The surface this nanobody covered on cytochrome c oxidase assembly factor 6, from Protostomia, was a helix lined with aromatic and charged side chains, together with the long loop that follows it. All structures and binding effects described here were computed, and none was measured.

Target sequence: MSKSVGPISGKADREKCWGARDNYWNCLSRHEEKLGKEKASEKCAELRKPYESFCSRTWVKHFDRRREYLKFRAKVESGENPLPEEKEFKISGYKPESS

Starting nanobody: QVQLVESGGGLVQPGGSLRLSCAASGFTISDYSSNWYRQVPGQGLEWVTSIFTDGFIEYADSVKGRFTVSRDNPKSTVSLQMNSLKPEDTGVYYCMALHEDNFGITHWGQGTQVTVSS

The predicted pose of the binder on its target:
């Protein structure tokens, strides 16, 4: 009689969570630029389900915020305005290259 | 009213150390991520490190193991300890606060010059 010995805990769970997060993030990235955040979220809803299933609620909240932060950081480094369209982006004393 | 002021920059030889400070006033820094960016003349901004409201810290690969960021919420200060400095670390260092629930709210300092040269 064989028992199912549980899977490698911790590492396997992290890999499932991170894999599902990345699948969801990649889907959002494919669609957000053309469709906007709301429609991209709808299009990727099926990928959000395993992401919410494999990752804890605390980690889902953390990763959702982190994705937005990483987008903000990328825009700052590329010289794009990282703020909502109606807000002016200013850095005191900083002069953009292409002015 | 709202202000971030960096200090502690200067001229240092390769292998040396500097400690940058960022003093916040007019807002509650514990509601914000605290971030350091740097700019080499003729280039855009480069992210260096962040410390988030939950205490998570992240470093750019180019500074890992050499730089240490810290925050003192009661004193409203953010510090960047820079060790084993290299000429490529030369630039103007900016402190930035980003509200973690509203990314439309940012505050930037005026920058402090760090020069690593023989």

Numbering is sequential along each chain, with no antibody scheme applied. The binder's CDRs gathered around the target's Arg65, Arg66, Tyr69 and Phe72, while its framework covered the end of the helix and the loop. Each round mutated the template, meaning the best design so far. Residues belong to the binder unless marked as the target's.

## Round 1: CDR2

Ser50→Arg/Asp54→Asn replaced a hydrogen-bond partner of target Tyr69 and an aspartate that grazed target His62. The pair was predicted to weaken binding greatly, and no reliable pose emerged. Arginine may have been too large for the serine's place, or unwelcome near the target's own arginines.

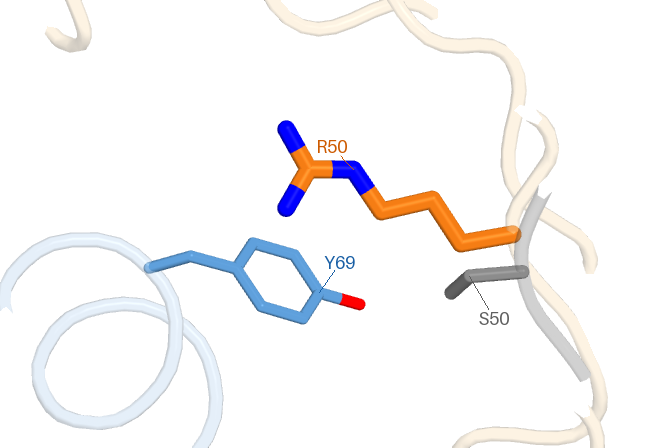
Ser50→Arg beside target Tyr69, with the old side chain gray, the new one orange and the target blue. Throughout, dashed lines are the polar contacts of just the one model drawn; the text goes by what most predictions agree on, which may be fewer bonds.

## Round 2: Aromatics and a methionine

Phe52→Trp/Phe56→Gly/Met96→Ile/Phe103→Gln altered four hydrophobic residues. Phe52 had rested on target Tyr69, Phe56 had brushed target His62, Met96 had met target Phe72, and Phe103 had spanned target Glu68, Tyr69 and Phe72. The variant underperformed badly in silico and could not be placed with confidence. Disturbed packing around the target's rings was a plausible cause.

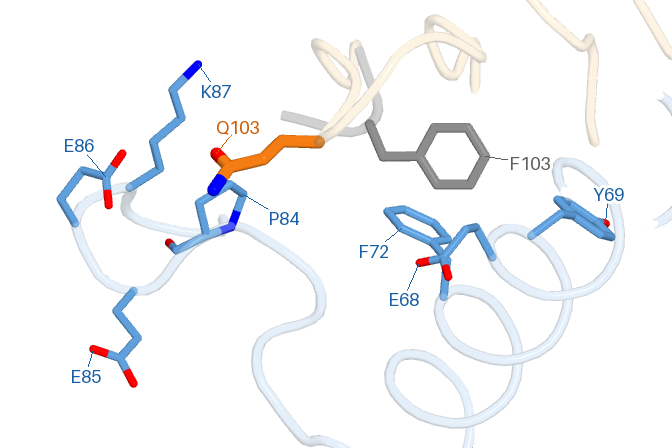
Phe103→Gln overlaid on the earlier pose, near target Glu68, Tyr69 and Phe72.

## Round 3: Two phenylalanines

Phe56→Ser/Phe103→Gly removed the ring near target His62 and the one on target Glu68, Tyr69 and Phe72. This was predicted to be strongly deleterious, with no dependable complex. Phe103 had made more contact, so its loss was the likelier cause.

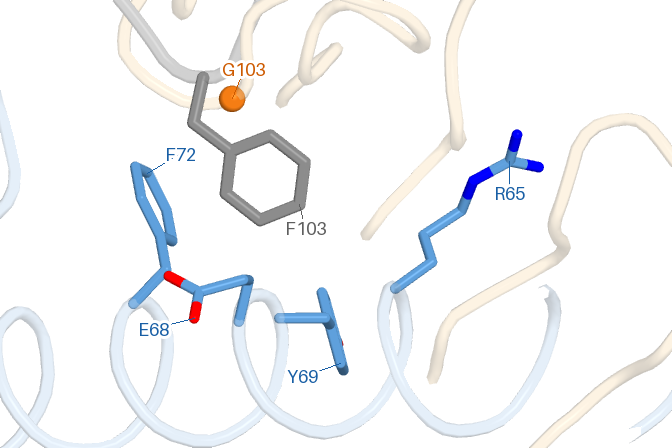
Phe103→Gly overlaid on the earlier pose, with target Glu68, Tyr69 and Phe72.

## Round 4: Positions 58 and 104

Glu58→Tyr/Gly104→Glu changed a salt-bridge partner of target Arg66 and Arg73, and a CDR3 glycine at the fringe of target Leu83, Pro84 and Lys87. Predicted binding weakened sharply, and the pose became uncertain. The swaps removed an acid facing two arginines and added one beside nonpolar loop residues, and either could have been costly.

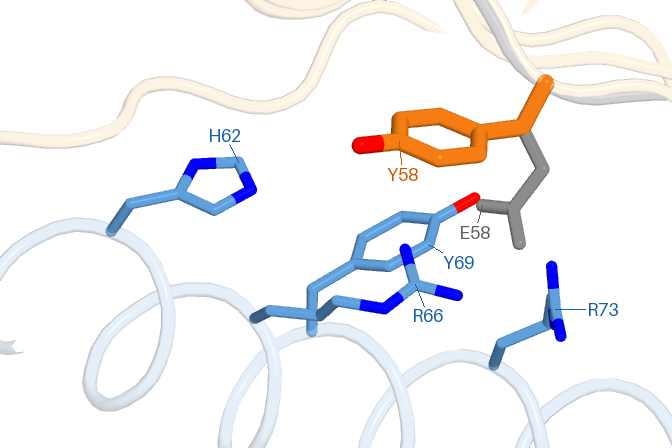
Glu58→Tyr overlaid on the earlier pose, near target Arg66 and Arg73.

## Round 5: CDR2 and CDR3

In Ser50→Tyr/Glu58→Ile/Asp101→Asn/Gly104→Ala, the serine had bonded to target Tyr69, the two acids had paired with target Arg66, Arg73 and Arg65, and the glycine had skirted the target loop. The set underperformed by a wide margin in silico, yielding no credible pose. Losing two negative charges probably suited this basic helix poorly.

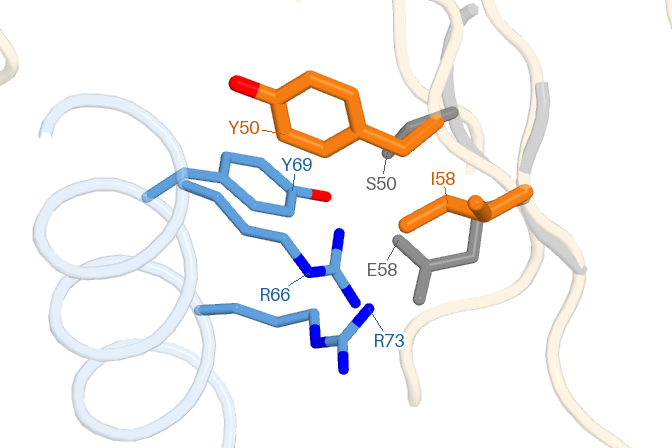
Glu58→Ile and Ser50→Tyr overlaid on the earlier pose, with target Arg66, Tyr69 and Arg73.

## Round 6: Around target Arg65

Phe56→Ser/Glu100→Arg/Asp101→Val/Phe103→Tyr replaced both acids paired with target Arg65, plus the rings near target His62 and Phe72. The combination was predicted to be highly deleterious, and its placement was unresolved. An arginine where an acid had faced Arg65 may have turned attraction into repulsion.

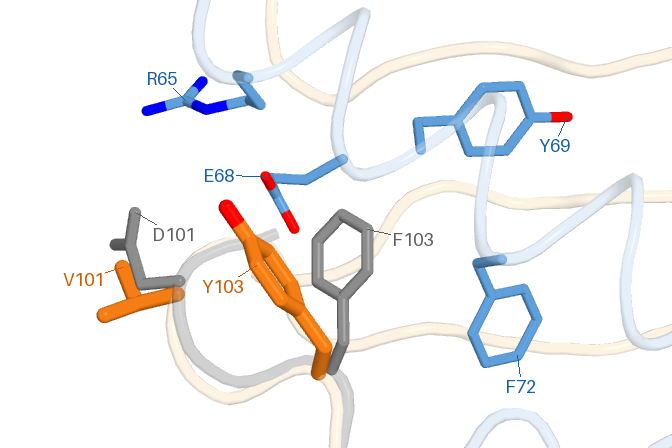
Phe103→Tyr and Asp101→Val overlaid on the earlier pose, with target Arg65, Glu68, Tyr69 and Phe72.

## Round 7: All three CDRs

Asn35→Val/Thr53→Ser/Phe56→Asn/Phe103→Ser changed a hydrogen-bond partner of target Tyr69, marginal neighbours of target Arg65 and His62, and the CDR3 ring on the helix. It was predicted to weaken binding severely, again without a trustworthy pose. Valine cannot make asparagine's hydrogen bond and serine offers little packing surface, so both were suspects.

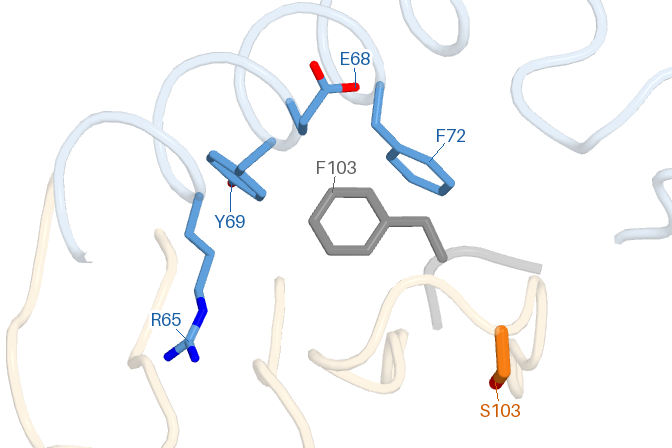
Phe103→Ser overlaid on the earlier pose, beside target Glu68, Tyr69 and Phe72.

## Round 8: Beside target Phe72

Phe103→Ile/Thr106→Asn altered two residues touching target Phe72, the first of which also reached target Glu68 and Tyr69. The pair outperformed the starting design in silico and became the template. Ile103 kept Glu68 and Phe72 but left Tyr69, while Asn106 stayed on Phe72. Isoleucine preserved hydrophobic bulk, but the contacts did not explain the gain or show which mutation supplied it.

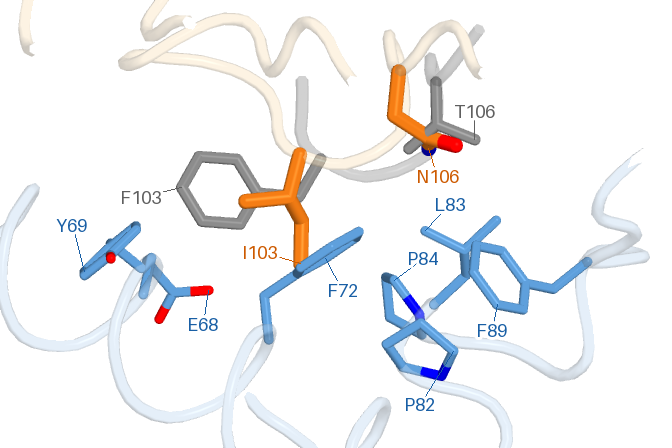
Phe103→Ile and Thr106→Asn near target Glu68, Tyr69 and Phe72.

## Round 9: Positions 52 and 98

Phe52→Tyr/Leu98→Val changed residues lying against target Tyr69 and Phe72, respectively. Together they were predicted to be deleterious. Tyr52 remained on Tyr69, whose hydrogen bonding shifted from Trp47 to Asn35 and Tyr37. Val98 touched Tyr69 instead of Phe72, so thinner cover of Phe72 may have contributed.

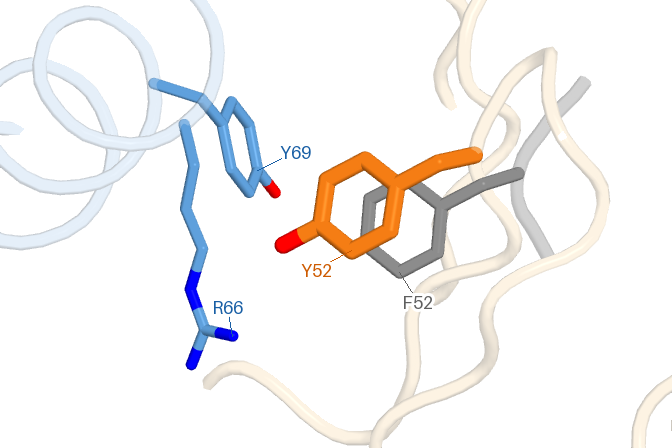
Phe52→Tyr beside target Arg66 and Tyr69.

## Round 10: Around the target's rings

Ser50→Met/Phe52→Thr/Leu98→Val/Ile103→Met replaced two contacts with target Tyr69 and two with target Phe72, Ile103 having also touched target Glu68. The variant underperformed heavily in silico. Its pose shifted, and although Val98 and Met103 reached both rings, Met50 lost serine's hydrogen bond and Thr52 made no lasting contact. Glu58 also parted from target Arg73. These losses probably outweighed the added packing.

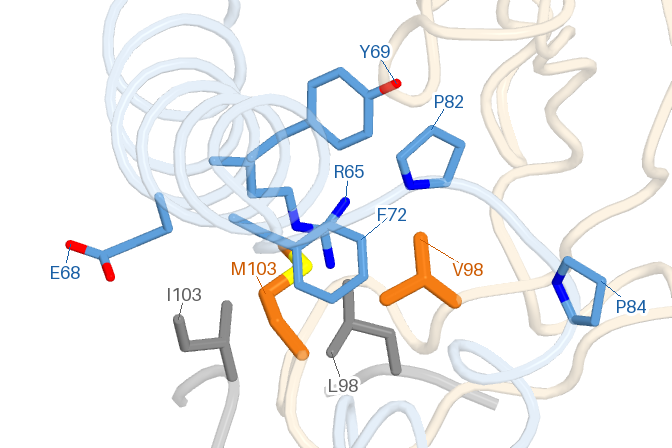
Ile103→Met and Leu98→Val with target Glu68, Tyr69 and Phe72.

## Round 11: Larger side chains

Ser50→Trp/Glu58→Trp/Leu98→Tyr/Gly104→Met enlarged residues that had met target Tyr69, the Arg66 and Arg73 pair, Phe72 and, faintly, Leu83. The set was predicted to weaken binding drastically and gave no convincing pose. Crowding in CDR2 and the lost acid were both possible causes.

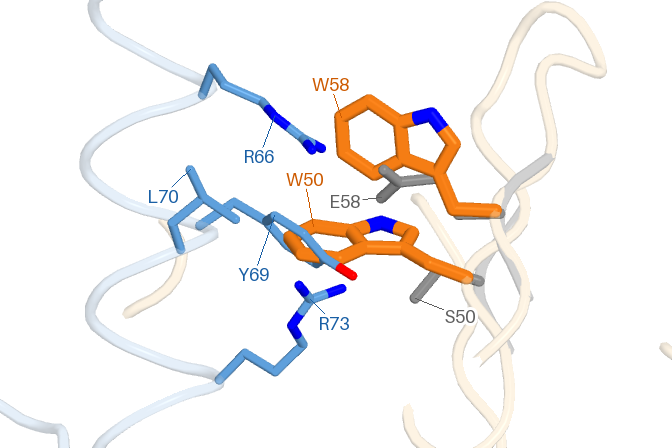
Glu58→Trp and Ser50→Trp overlaid on the earlier pose, with target Arg66, Tyr69 and Arg73.

## Round 12: Position 98 alone

Leu98→Tyr put a ring where leucine had leaned on target Phe72. It was predicted to be roughly neutral, so the template stayed. Tyr98 touched both target Tyr69 and Phe72, and Asn35 and Tyr37 gained hydrogen bonds to Tyr69. However, Trp47 lost its bond to Tyr69 and Ile103 left Phe72, suggesting an even trade.

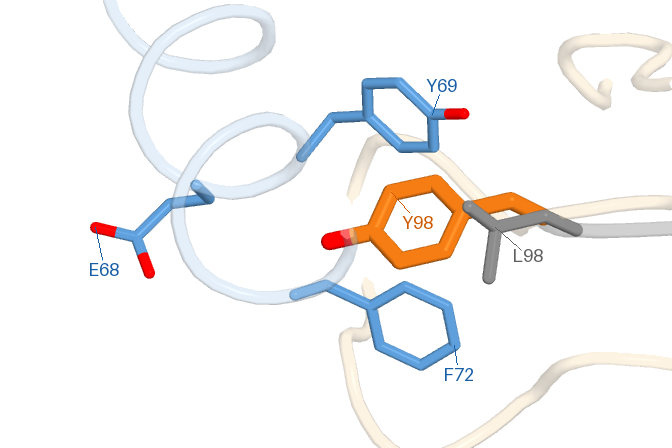
Leu98→Tyr with target Glu68, Tyr69 and Phe72.

## Round 13: Branched side chains

Ser50→Val/Leu98→Ile changed the serine bonded to target Tyr69 and the leucine on target Phe72. This pair underperformed in silico. Val50 still touched Tyr69 and Ile98 reached both rings, but the binder moved and Trp108 lost target Phe89. That loss and the missing hydroxyl may have outweighed new hydrogen bonds from Asn35 and Asp54.

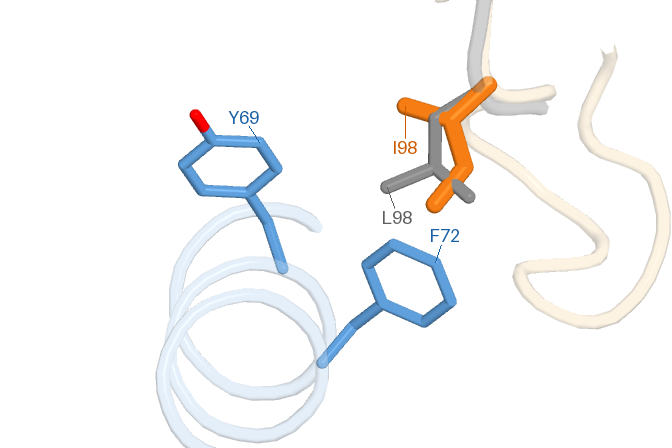
Leu98→Ile beside target Tyr69 and Phe72, with the old binder overlaid on the new pose.

## Round 14: Histidine, alanine and tyrosines

Asn35→His/Phe56→Ala/Leu98→Tyr/Ile103→Tyr came next. In the template, Asn35 had only grazed target Tyr69, Phe56 had no stable partner, Leu98 had touched target Phe72, and Ile103 had touched target Glu68 and Phe72. The set was predicted to strengthen binding, and all four mutations were carried forward.

His35 stacked against Tyr69 and hydrogen-bonded to it, and Tyr37 bonded to it too, as Trp47 and Ser50 gave up their bonds. Tyr98 covered both target rings and bonded to the backbone of Glu68. Tyr103 lay on Glu68, Ala56 skimmed target Arg66, and Glu58 lost its bridge to target Arg73. Rings able to both pack and hydrogen-bond probably suited this patch. Since Leu98→Tyr alone had been neutral, the gain seemed to need at least one of its companions.

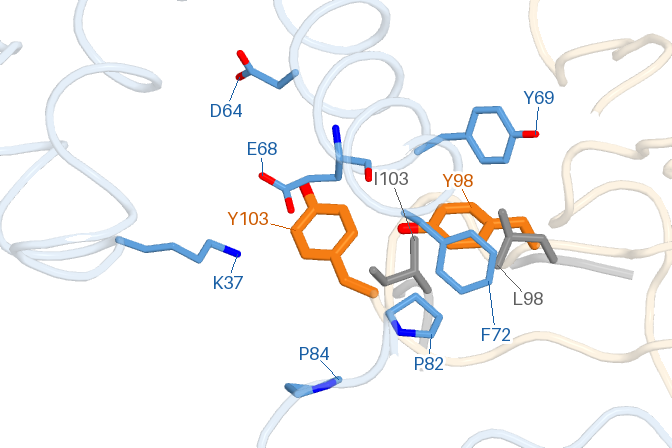
Ile103→Tyr and Leu98→Tyr with target Glu68, Tyr69 and Phe72.

## Round 15: Position 100 alone

Glu100→Gln neutralized a residue that had both packed against target Arg65 and formed a salt bridge with it. This single mutation was predicted to be strongly deleterious, leaving no well-defined pose. Glutamine is almost the same shape as glutamate, so the charge was very likely what mattered.

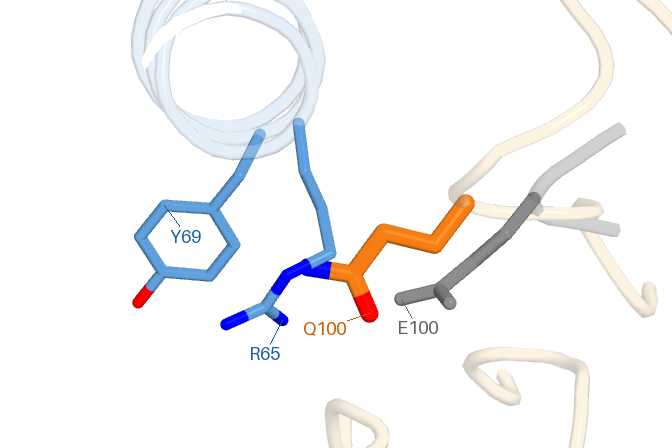
Glu100→Gln near target Arg65 and Tyr69.

## Round 16: Two rings made polar

Phe52→Gln/Tyr103→Lys replaced one ring on target Arg66 and Tyr69 and another on target Glu68. The variant fell far short of the template in silico. Gln52 scarcely reached Arg66, Lys103 found no consistent partner, and the salt bridges from Asp54 to Arg66 and Asp101 to target Arg65 disappeared. The rings may have helped hold those acids in place.

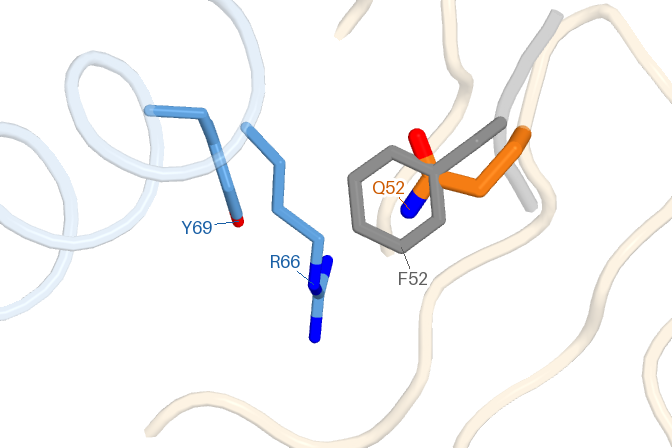
Phe52→Gln beside target Arg66 and Tyr69.

## Round 17: Position 104 alone

Gly104→Val added a side chain where glycine had made only glancing contact with target Leu83. It was predicted to be beneficial and was kept. Val104 settled on target Pro84, Tyr103 gained target Leu83 and Pro84, and Tyr98 bonded to the backbone of target Tyr69. A compact hydrophobic group apparently helped CDR3 engage the loop. Glutamate, alanine and methionine had appeared here only alongside the loss of Glu58, so their own effects remained unknown.

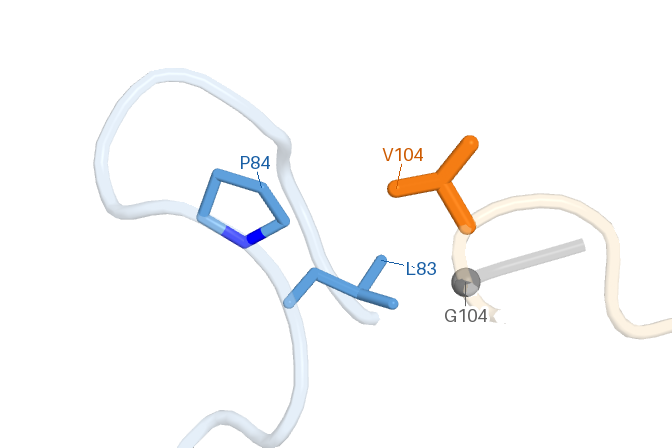
Gly104→Val beside target Leu83 and Pro84.

## What the target wants

The best design carried Asn35→His/Phe56→Ala/Leu98→Tyr/Phe103→Tyr/Gly104→Val/Thr106→Asn. It far outperformed the start in silico, with a confidently modelled interface.

Final nanobody: QVQLVESGGGLVQPGGSLRLSCAASGFTISDYSSHWYRQVPGQGLEWVTSIFTDGAIEYADSVKGRFTVSRDNPKSTVSLQMNSLKPEDTGVYYCMAYHEDNYVINHWGQGTQVTVSS

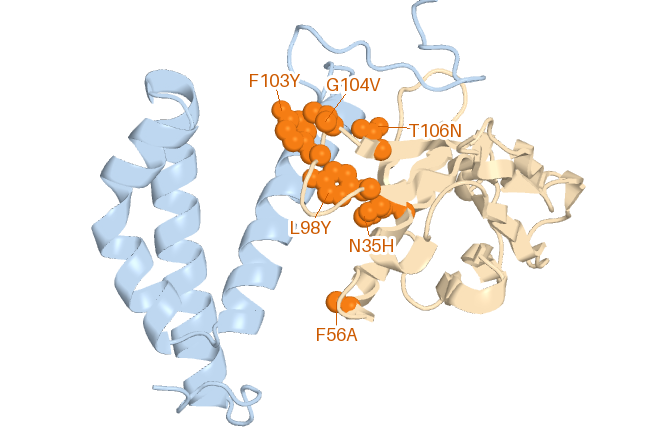
The final complex, with the target pale blue, the binder pale orange and the mutated side chains as orange spheres.

The predictions favored acids opposite the target's arginines: Glu100 and Asp101 for Arg65, and Glu58 for Arg66. The evidence was clearest for Glu100, the only one changed alone. Around target Tyr69 they favored rings, with His35, Tyr37 and Tyr98 adding hydrogen bonds and Phe52 adding packing. Target Phe72 was covered by Met96, Tyr98, Tyr103, Asn106 and Trp108, while Tyr103 and a small hydrophobic Val104 reached the target loop. The untested framework residues Gln39, Leu45, Trp47, Tyr94 and Trp108 held the helix end and the loop beyond.

The predictions argued against removing those acids, enlarging Ser50, replacing Phe52, or putting glycine, serine, glutamine or lysine at position 103. Apart from Glu100, these warnings came from combined mutations, so they were less certain for any one position.